# Side-chain replacements in a minibinder against YhbY

The target was YhbY, a bacterial RNA-binding protein involved in ribosome assembly. The site comprised an exposed β-strand, the loops at either end of it and the helix that follows.

Target sequence: MLKGSQRKFLRGLAHDLKPLVQVGKGGVSATVLDTVDRALEAHELIKVQIMAERDERPEMVAQIESGARCECAGTIGKMAILFRQKSDPEKRKISLPS

Starting binder, 64 residues: MIDKILKEAKKYFPDEKNISIIFDVFEEETEDGKTETIVEVYAFDNKTGKKAKIAKAPDEELKQ

Predicted structure:
Amino acid sequence: MLKGSQRKFLRGLAHDLKPLVQVGKGGVSATVLDTVDRALEAHELIKVQIMAERDERPEMVAQIESGARCECAGTIGKMAILFRQKSDPEKRKISLPS
Amino acid sequence: MIDKILKEAKKYFPDEKNISIIFDVFEEETEDGKTETIVEVYAFDNKTGKKAKIAKAPDEELKQ
């Protein structure tokens, strides 16, 4: 589980990212989860735009966290910043602060 | 699958760094009366705001 300092660090790294995935109508499907999973495996840190109403977004973020086994470092409007570190330390691209 | 989707998207928008992939999900009734989850996939160009449909298929077929 990410610490507050680590979440802040990740939000800073993600500031200039464009969303790779946009979750449109109908919400989170198996295809969306598989796409997010593979994107995280390639990049560790991605930005996803959730095209749902404000009150629906937290549940959709939780669905993505559970289904793609990742952690949200924060949200800004419709954007969710998602992180999953590779288990092999030698292959990690992002070094988290202590 | 994301690699295949991006390869298809680049046919419409060559600058990969500006591409997003939109997933729209809905249900359709099959001829058998069953309900099937359908996913429409769009390439979206963040620079111009244009989008192009690049796929429409049942969710289970795209998951692979």

In the starting model, the binder's first strand paired with the target's backbone from L20 to K25. Binder F23 lay against target V21, T31, V32 and T35, while the binder's C-terminal loop met the start of the target helix around S29, A30 and T31.

All structures and binding changes here were computed, and none was measured. Each step made replacements in the best binder so far, called the reference, and was judged against it.

## 1. V25D

Binding was evaluated for V25D, which was predicted to hurt it badly. Binder V25 had made a backbone hydrogen bond with target K25 and rested against G26 and S29. With aspartate, the binder could no longer be placed reliably. A carboxylate pressed against that loop would probably lose water without adequate compensation, and aspartate is also a poor strand former.

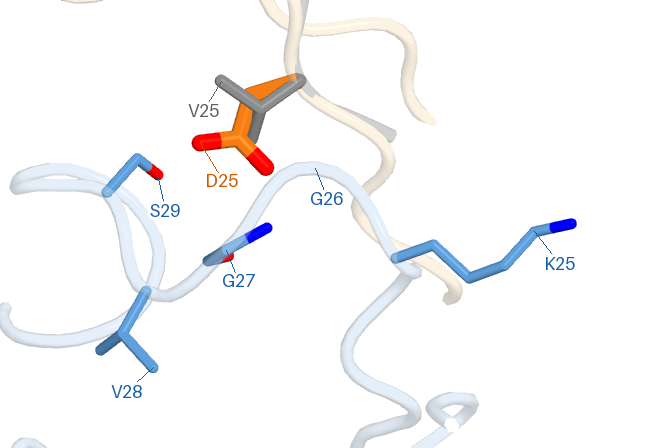
V25D beside target K25, G26 and S29, with the old side chain gray, the new one orange and target residues blue. The close-ups each come from a single predicted structure, whose polar contacts are dashed; a bond that most other predictions lack is treated as absent in the text.

## 2. I22T and V39I

The pair I22T and V39I was expected to come out behind the reference. Binder T22 kept its contact with target Q22 and added a hydrogen bond to it, while position 39 still only grazed target S29 and T31. However, binder D59 lost its bond to target S29 and its contact with A30, and binder Q64 let go of target R38. The cost could not be assigned to either replacement.

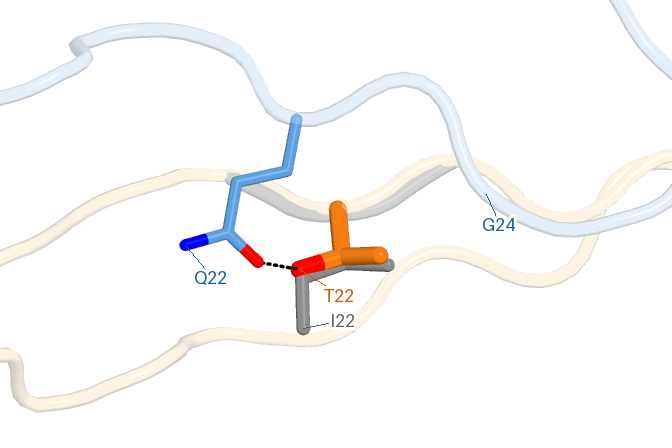
I22T with target Q22 and G24.

## 3. K63S

K63S was likely beneficial for binding the target. Serine touched target A30 just as lysine had. Elsewhere, binder V39 settled against target T31, and the backbone bond from binder Q64 to target R38 disappeared. A smaller residue may have let the tail sit more comfortably by the helix, although the contacts did not establish this. K63S was carried into the reference.

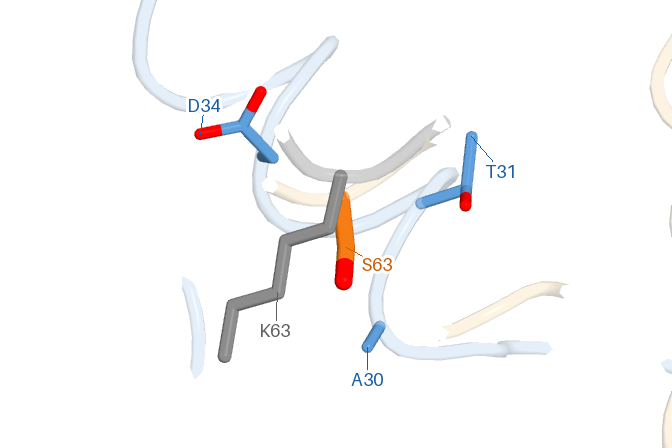
K63S near target A30, T31 and D34.

## 4. V25Y

The V25Y variant showed a large loss in computed affinity. Where the binder's valine had fitted against target G26 and S29, tyrosine left no dependable bound arrangement. The ring was probably too large for a position so close to the target's backbone.

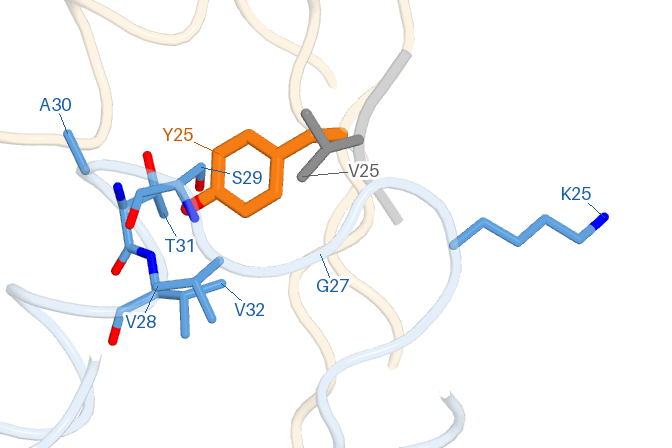
V25Y laid onto the earlier design's pose, with target K25, G27 and S29 to V32.

## 5. I19L

Predicted affinity after I19L stood about level with that of the reference. Both isomers merely brushed target P19 and L20, so moving the branch point apparently changed little that the target could sense. The reference kept isoleucine.

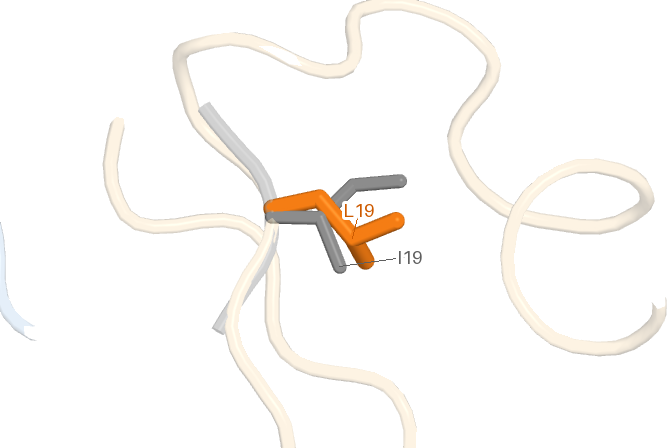
I19L, with no target residue close enough to be drawn.

## 6. D24Q and L62M

With D24Q and L62M, the binder was predicted to hold the target more loosely. Binder D24 had lain against target K25 and hydrogen-bonded to its backbone, whereas glutamine made no lasting contact. Methionine preserved leucine's contact with target T31. Binder S63 gained a backbone bond to T31, but binder S20 lost its bond to target Q22. Removing a short acidic group beside a lysine was a plausible cause, though D24Q was never tested alone.

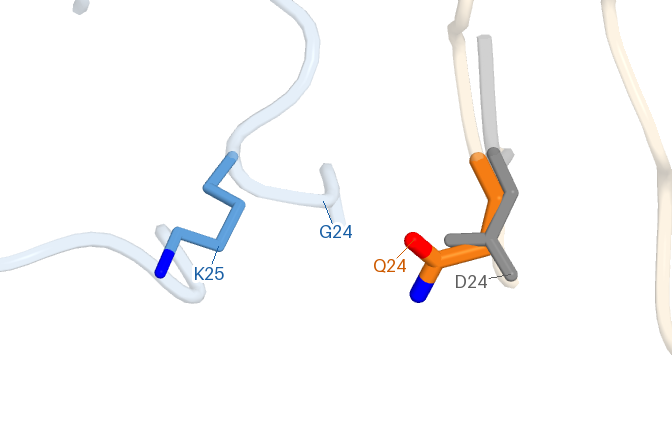
D24Q beside target G24 and K25.

## 7. D59M

D59M was predicted to weaken binding severely. Binder D59 had hydrogen-bonded to target S29 and T31 and to the backbone of A30 and T31. This resembled helix capping, in which a carboxylate accepts bonds from the unpaired amides of a helix's first turn. Methionine could not plausibly do that job, and the complex became uncertain.

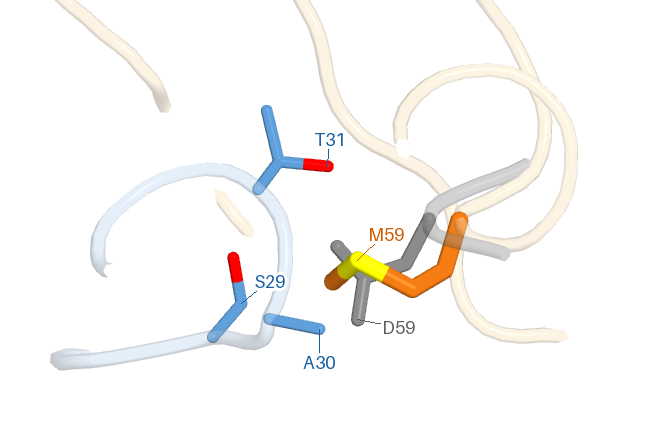
D59M laid onto the earlier design's pose, with target S29, A30 and T31.

## 8. I21L and F44Y

Together, I21L and F44Y were expected to finish roughly even with the reference. Binder L21 retained the backbone bonds to target L20 and Q22, which do not directly involve its side chain. Binder Y44 leaned on Q22, which phenylalanine had only skimmed. Binder N46 gained a bond to the backbone of target P19, while binder M1 left target T31. Neither replacement was kept.

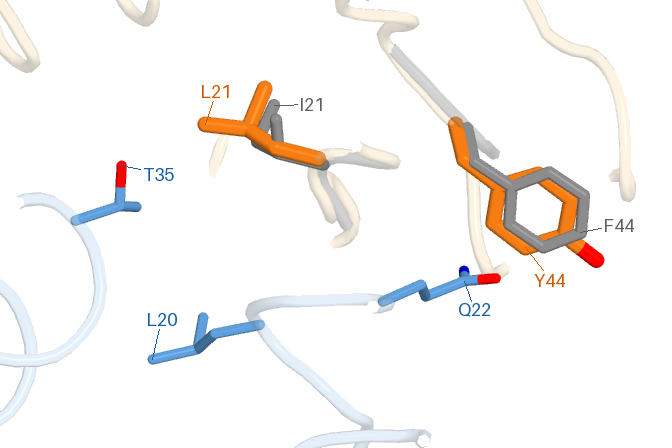
I21L and F44Y with target L20, Q22 and T35.

## 9. F44I

F44I was likely to be highly detrimental to binding. Like phenylalanine, the binder's isoleucine hardly reached target Q22, and the only other change was a new backbone bond from binder S63 to target T31. The contacts did not explain so large a drop. A short, β-branched residue here may have supported the neighbouring binder strand less well.

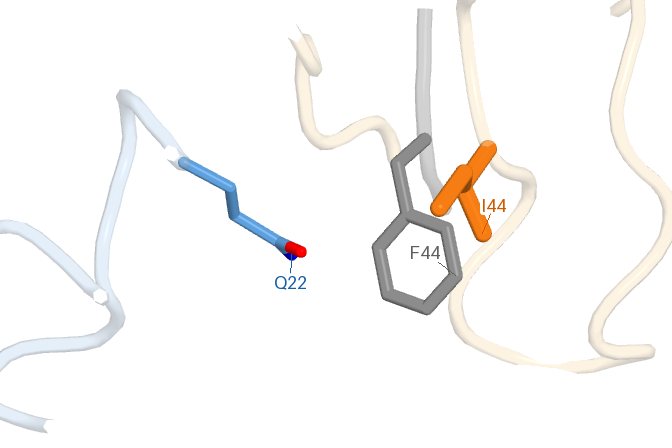
F44I near target Q22.

## 10. S20Y

Variant S20Y gave a steep fall in modelled affinity. In the reference, binder S20 touched target L20 and hydrogen-bonded to Q22, right beside the paired backbones. With tyrosine there was no trustworthy placement, suggesting that the ring crowded a spot suited to a small hydroxyl-bearing residue.

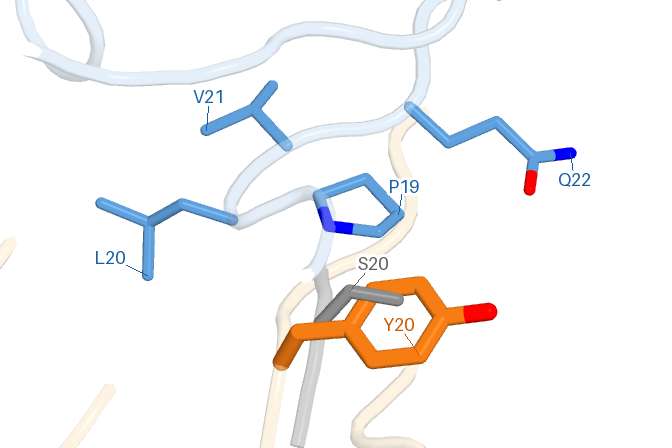
S20Y with target P19, L20, V21 and Q22.

## 11. D59V

Computed affinity after D59V lay far below that of the reference, and the binder's position was again unresolved. Valine is much closer to aspartate in size than methionine is, but its side chain cannot hydrogen-bond to the target's S29 to T31 segment. The two results together pointed to the loss of polar capping more than to bulk.

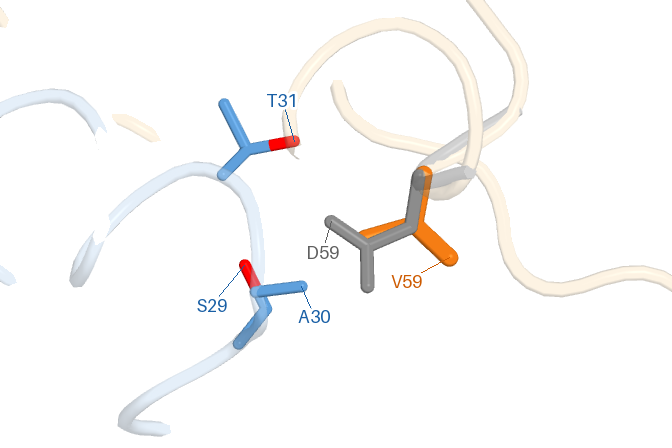
D59V laid onto the earlier design's pose, with target S29, A30 and T31.

## 12. F23L

Carrying F23L, the binder was expected to bind less tightly. Leucine maintained the backbone bonds to target Q22 and G24 and still touched V32 and T35, but it gave up phenylalanine's contacts with V21 and T31. Binder M1 also lost touch with T31. The full ring seemed necessary to span the surface between the target's strand and helix.

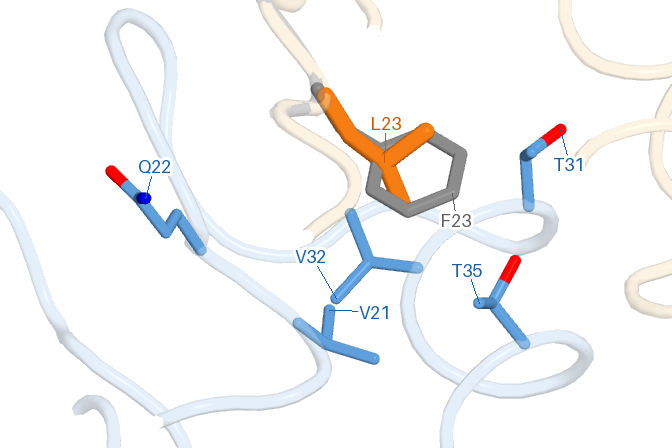
F23L among target V21, Q22, T31, V32 and T35.

## 13. V39I and N46D

The combination of V39I and N46D was computed to impair binding. Binder I39 touched target T31 as valine had. Binder N46 had rested against target K18, but aspartate found no stable partner despite its complementary charge. Binder D59 lost its bond to target S29, as in step 2, which also included V39I. The extra methyl group may have nudged the cap, but neither step isolated it.

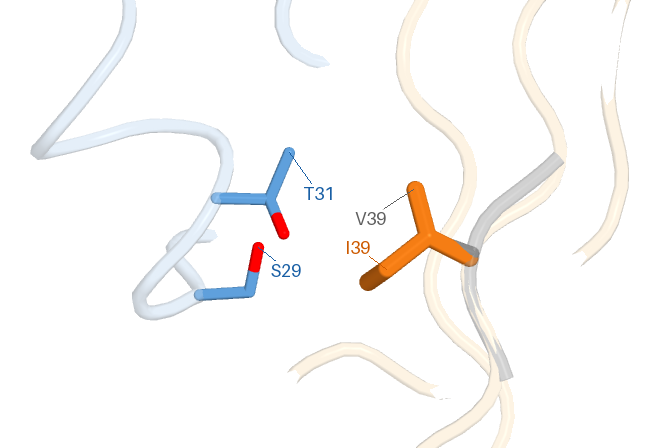
V39I near target S29 and T31.

## 14. I22L

I22L was predicted to come out ahead of the reference. Leucine lay against target Q22 as isoleucine had, and binder F44 now closed onto that glutamine too. Moving the branch away from the backbone perhaps let the two binder side chains fit around Q22 together, an arrangement that β-branched isoleucine and threonine might hinder. I22L joined K63S in the reference.

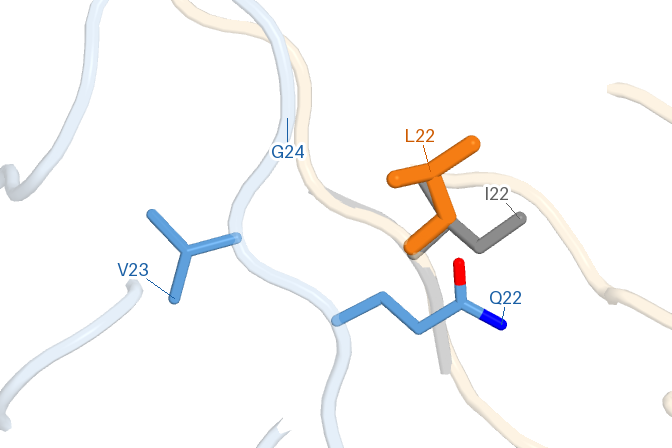
I22L with target Q22, V23 and G24.

## 15. I19L

Tried on the updated reference, I19L was likely neutral for binding. Either side chain made only glancing contact with target P19, consistent with a peripheral position. The replacement was not adopted at this step.

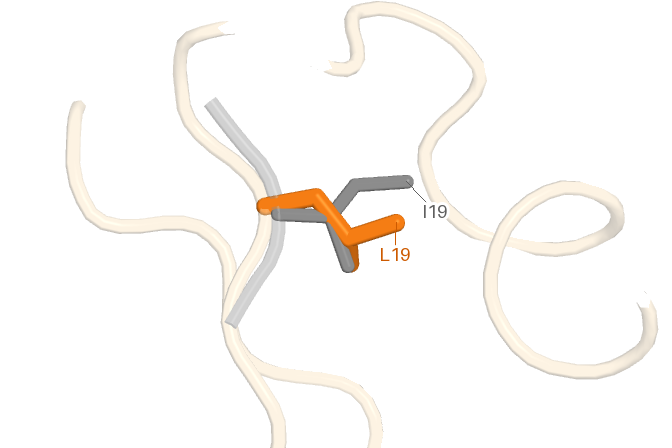
I19L in the updated reference, with no target residue near enough to draw.

## 16. V25S and F44K

The variant with V25S and F44K showed essentially no change in predicted affinity. Binder S25 kept the backbone pairing with target K25 and traded valine's contacts with G26 and S29 for a side-chain bond to the K25 backbone. Binder K44 hydrogen-bonded to target Q22 in place of the ring contact. Binder S20 shifted from target L20 toward P19 and Q22, while binder M1 lost target D34 and binder D59 lost its bond to S29.

Unless the two effects cancelled, position 25 accepted a small uncharged residue, and position 44 a long one able to reach Q22. The reference was unchanged.

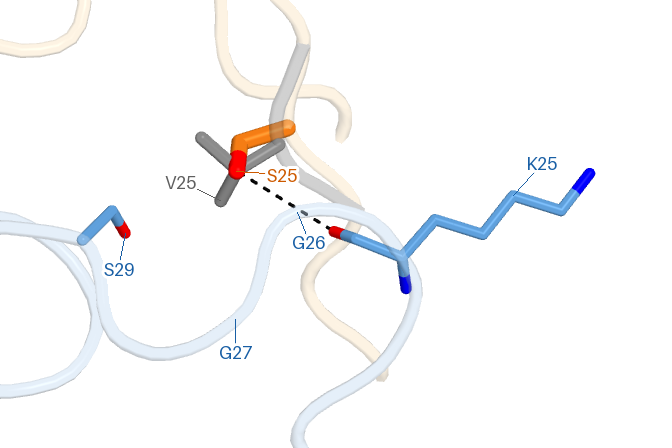
V25S beside target K25, G26, G27 and S29.

## 17. S20V and N46V

With S20V and N46V, modelled affinity dropped well below that of the reference. Binder S20 and N46 had both hydrogen-bonded to target Q22, and S20 had also touched target L20. The valines yielded no credible complex. Stripping these polar partners from the glutamine was a reasonable explanation, though their separate contributions remained unknown.

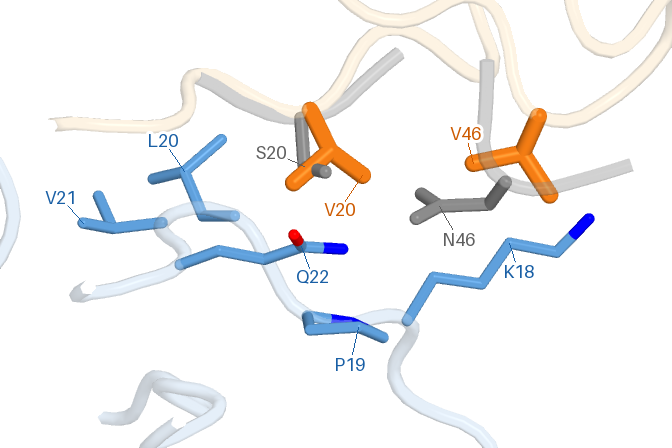
S20V and N46V with the target segment from K18 to Q22.

## 18. L6F and I19L

Once L6F and I19L were introduced, the binder was predicted to bind more tightly. From the binder's first helix, F6 reached target L20, which leucine had scarcely touched, while binder L19 stayed peripheral. Binder M1 lost contact with target D34, and binder V39 and S63 with T31. Since I19L alone had twice been neutral, the new hydrophobic contact was the likelier source of the gain, although L6F was not tested alone. Both replacements entered the reference.

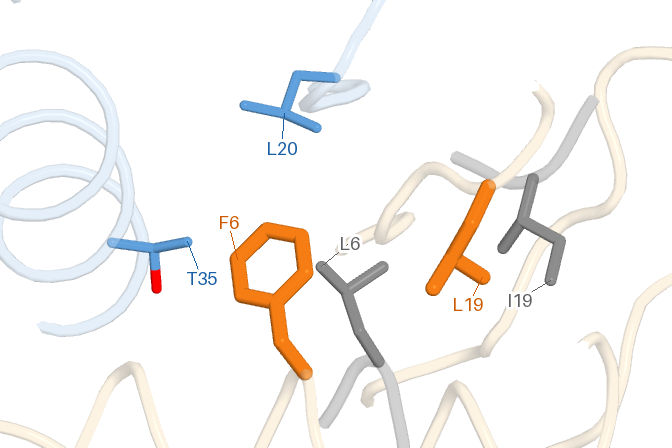
L6F and I19L with target L20 and T35.

## 19. F23L and L62Y

F23L with L62Y was predicted to damage binding heavily. Binder F23 and L62 had both rested on target T31, and with both changed the binder had no well-defined position. F23L alone had been less costly on an earlier reference, so tyrosine may have added crowding at the helix, but the shares could not be separated.

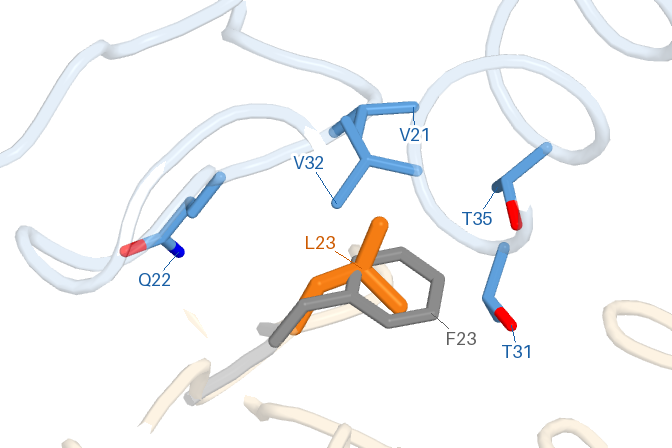
F23L with target V21, Q22, T31, V32 and T35.

## The final design and what the target wants

The best design came from step 18 and carried L6F, I19L, I22L and K63S. Its interface was confidently modelled, and its predicted binding was far better than at the start.

Final binder: MIDKIFKEAKKYFPDEKNLSILFDVFEEETEDGKTETIVEVYAFDNKTGKKAKIAKAPDEELSQ

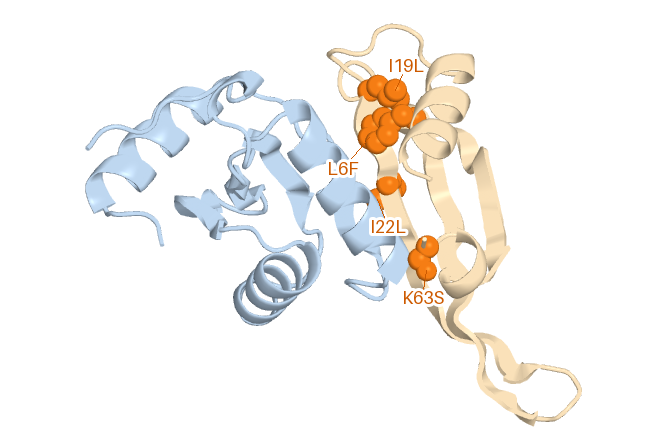
The final complex, with the target pale blue, the binder pale orange and side chains that differ from the start shown as orange spheres.

The predictions favored a binder strand paired with the target's backbone from L20 to K25, held in place by two side chains in particular. Binder F23 bridged target V21 and the helix face at T31, V32 and T35, and binder D59 capped the start of that helix. Shrinking the ring to leucine or making the cap hydrophobic was disfavored.

Around target Q22, the models preferred leucine at binder position 22, a small polar serine at 20 and asparagine at 46, the last supported only by paired replacements. Position 44 accommodated phenylalanine and, in pairs, tyrosine or lysine, but not isoleucine. Beside the target's K25 to S29 stretch, the predictions favored keeping aspartate at binder position 24 and a small uncharged residue at 25. Aspartate at 25 and tyrosine at 20 or 25 were replacements to avoid.

At the edges, the favored binder had phenylalanine at position 6 to cover target L20 and serine at 63 beside target A30. It retained V39 and L62 near target T31, where larger or longer residues appeared only in pairs predicted to bind less well. Position 19 accepted leucine or isoleucine about equally.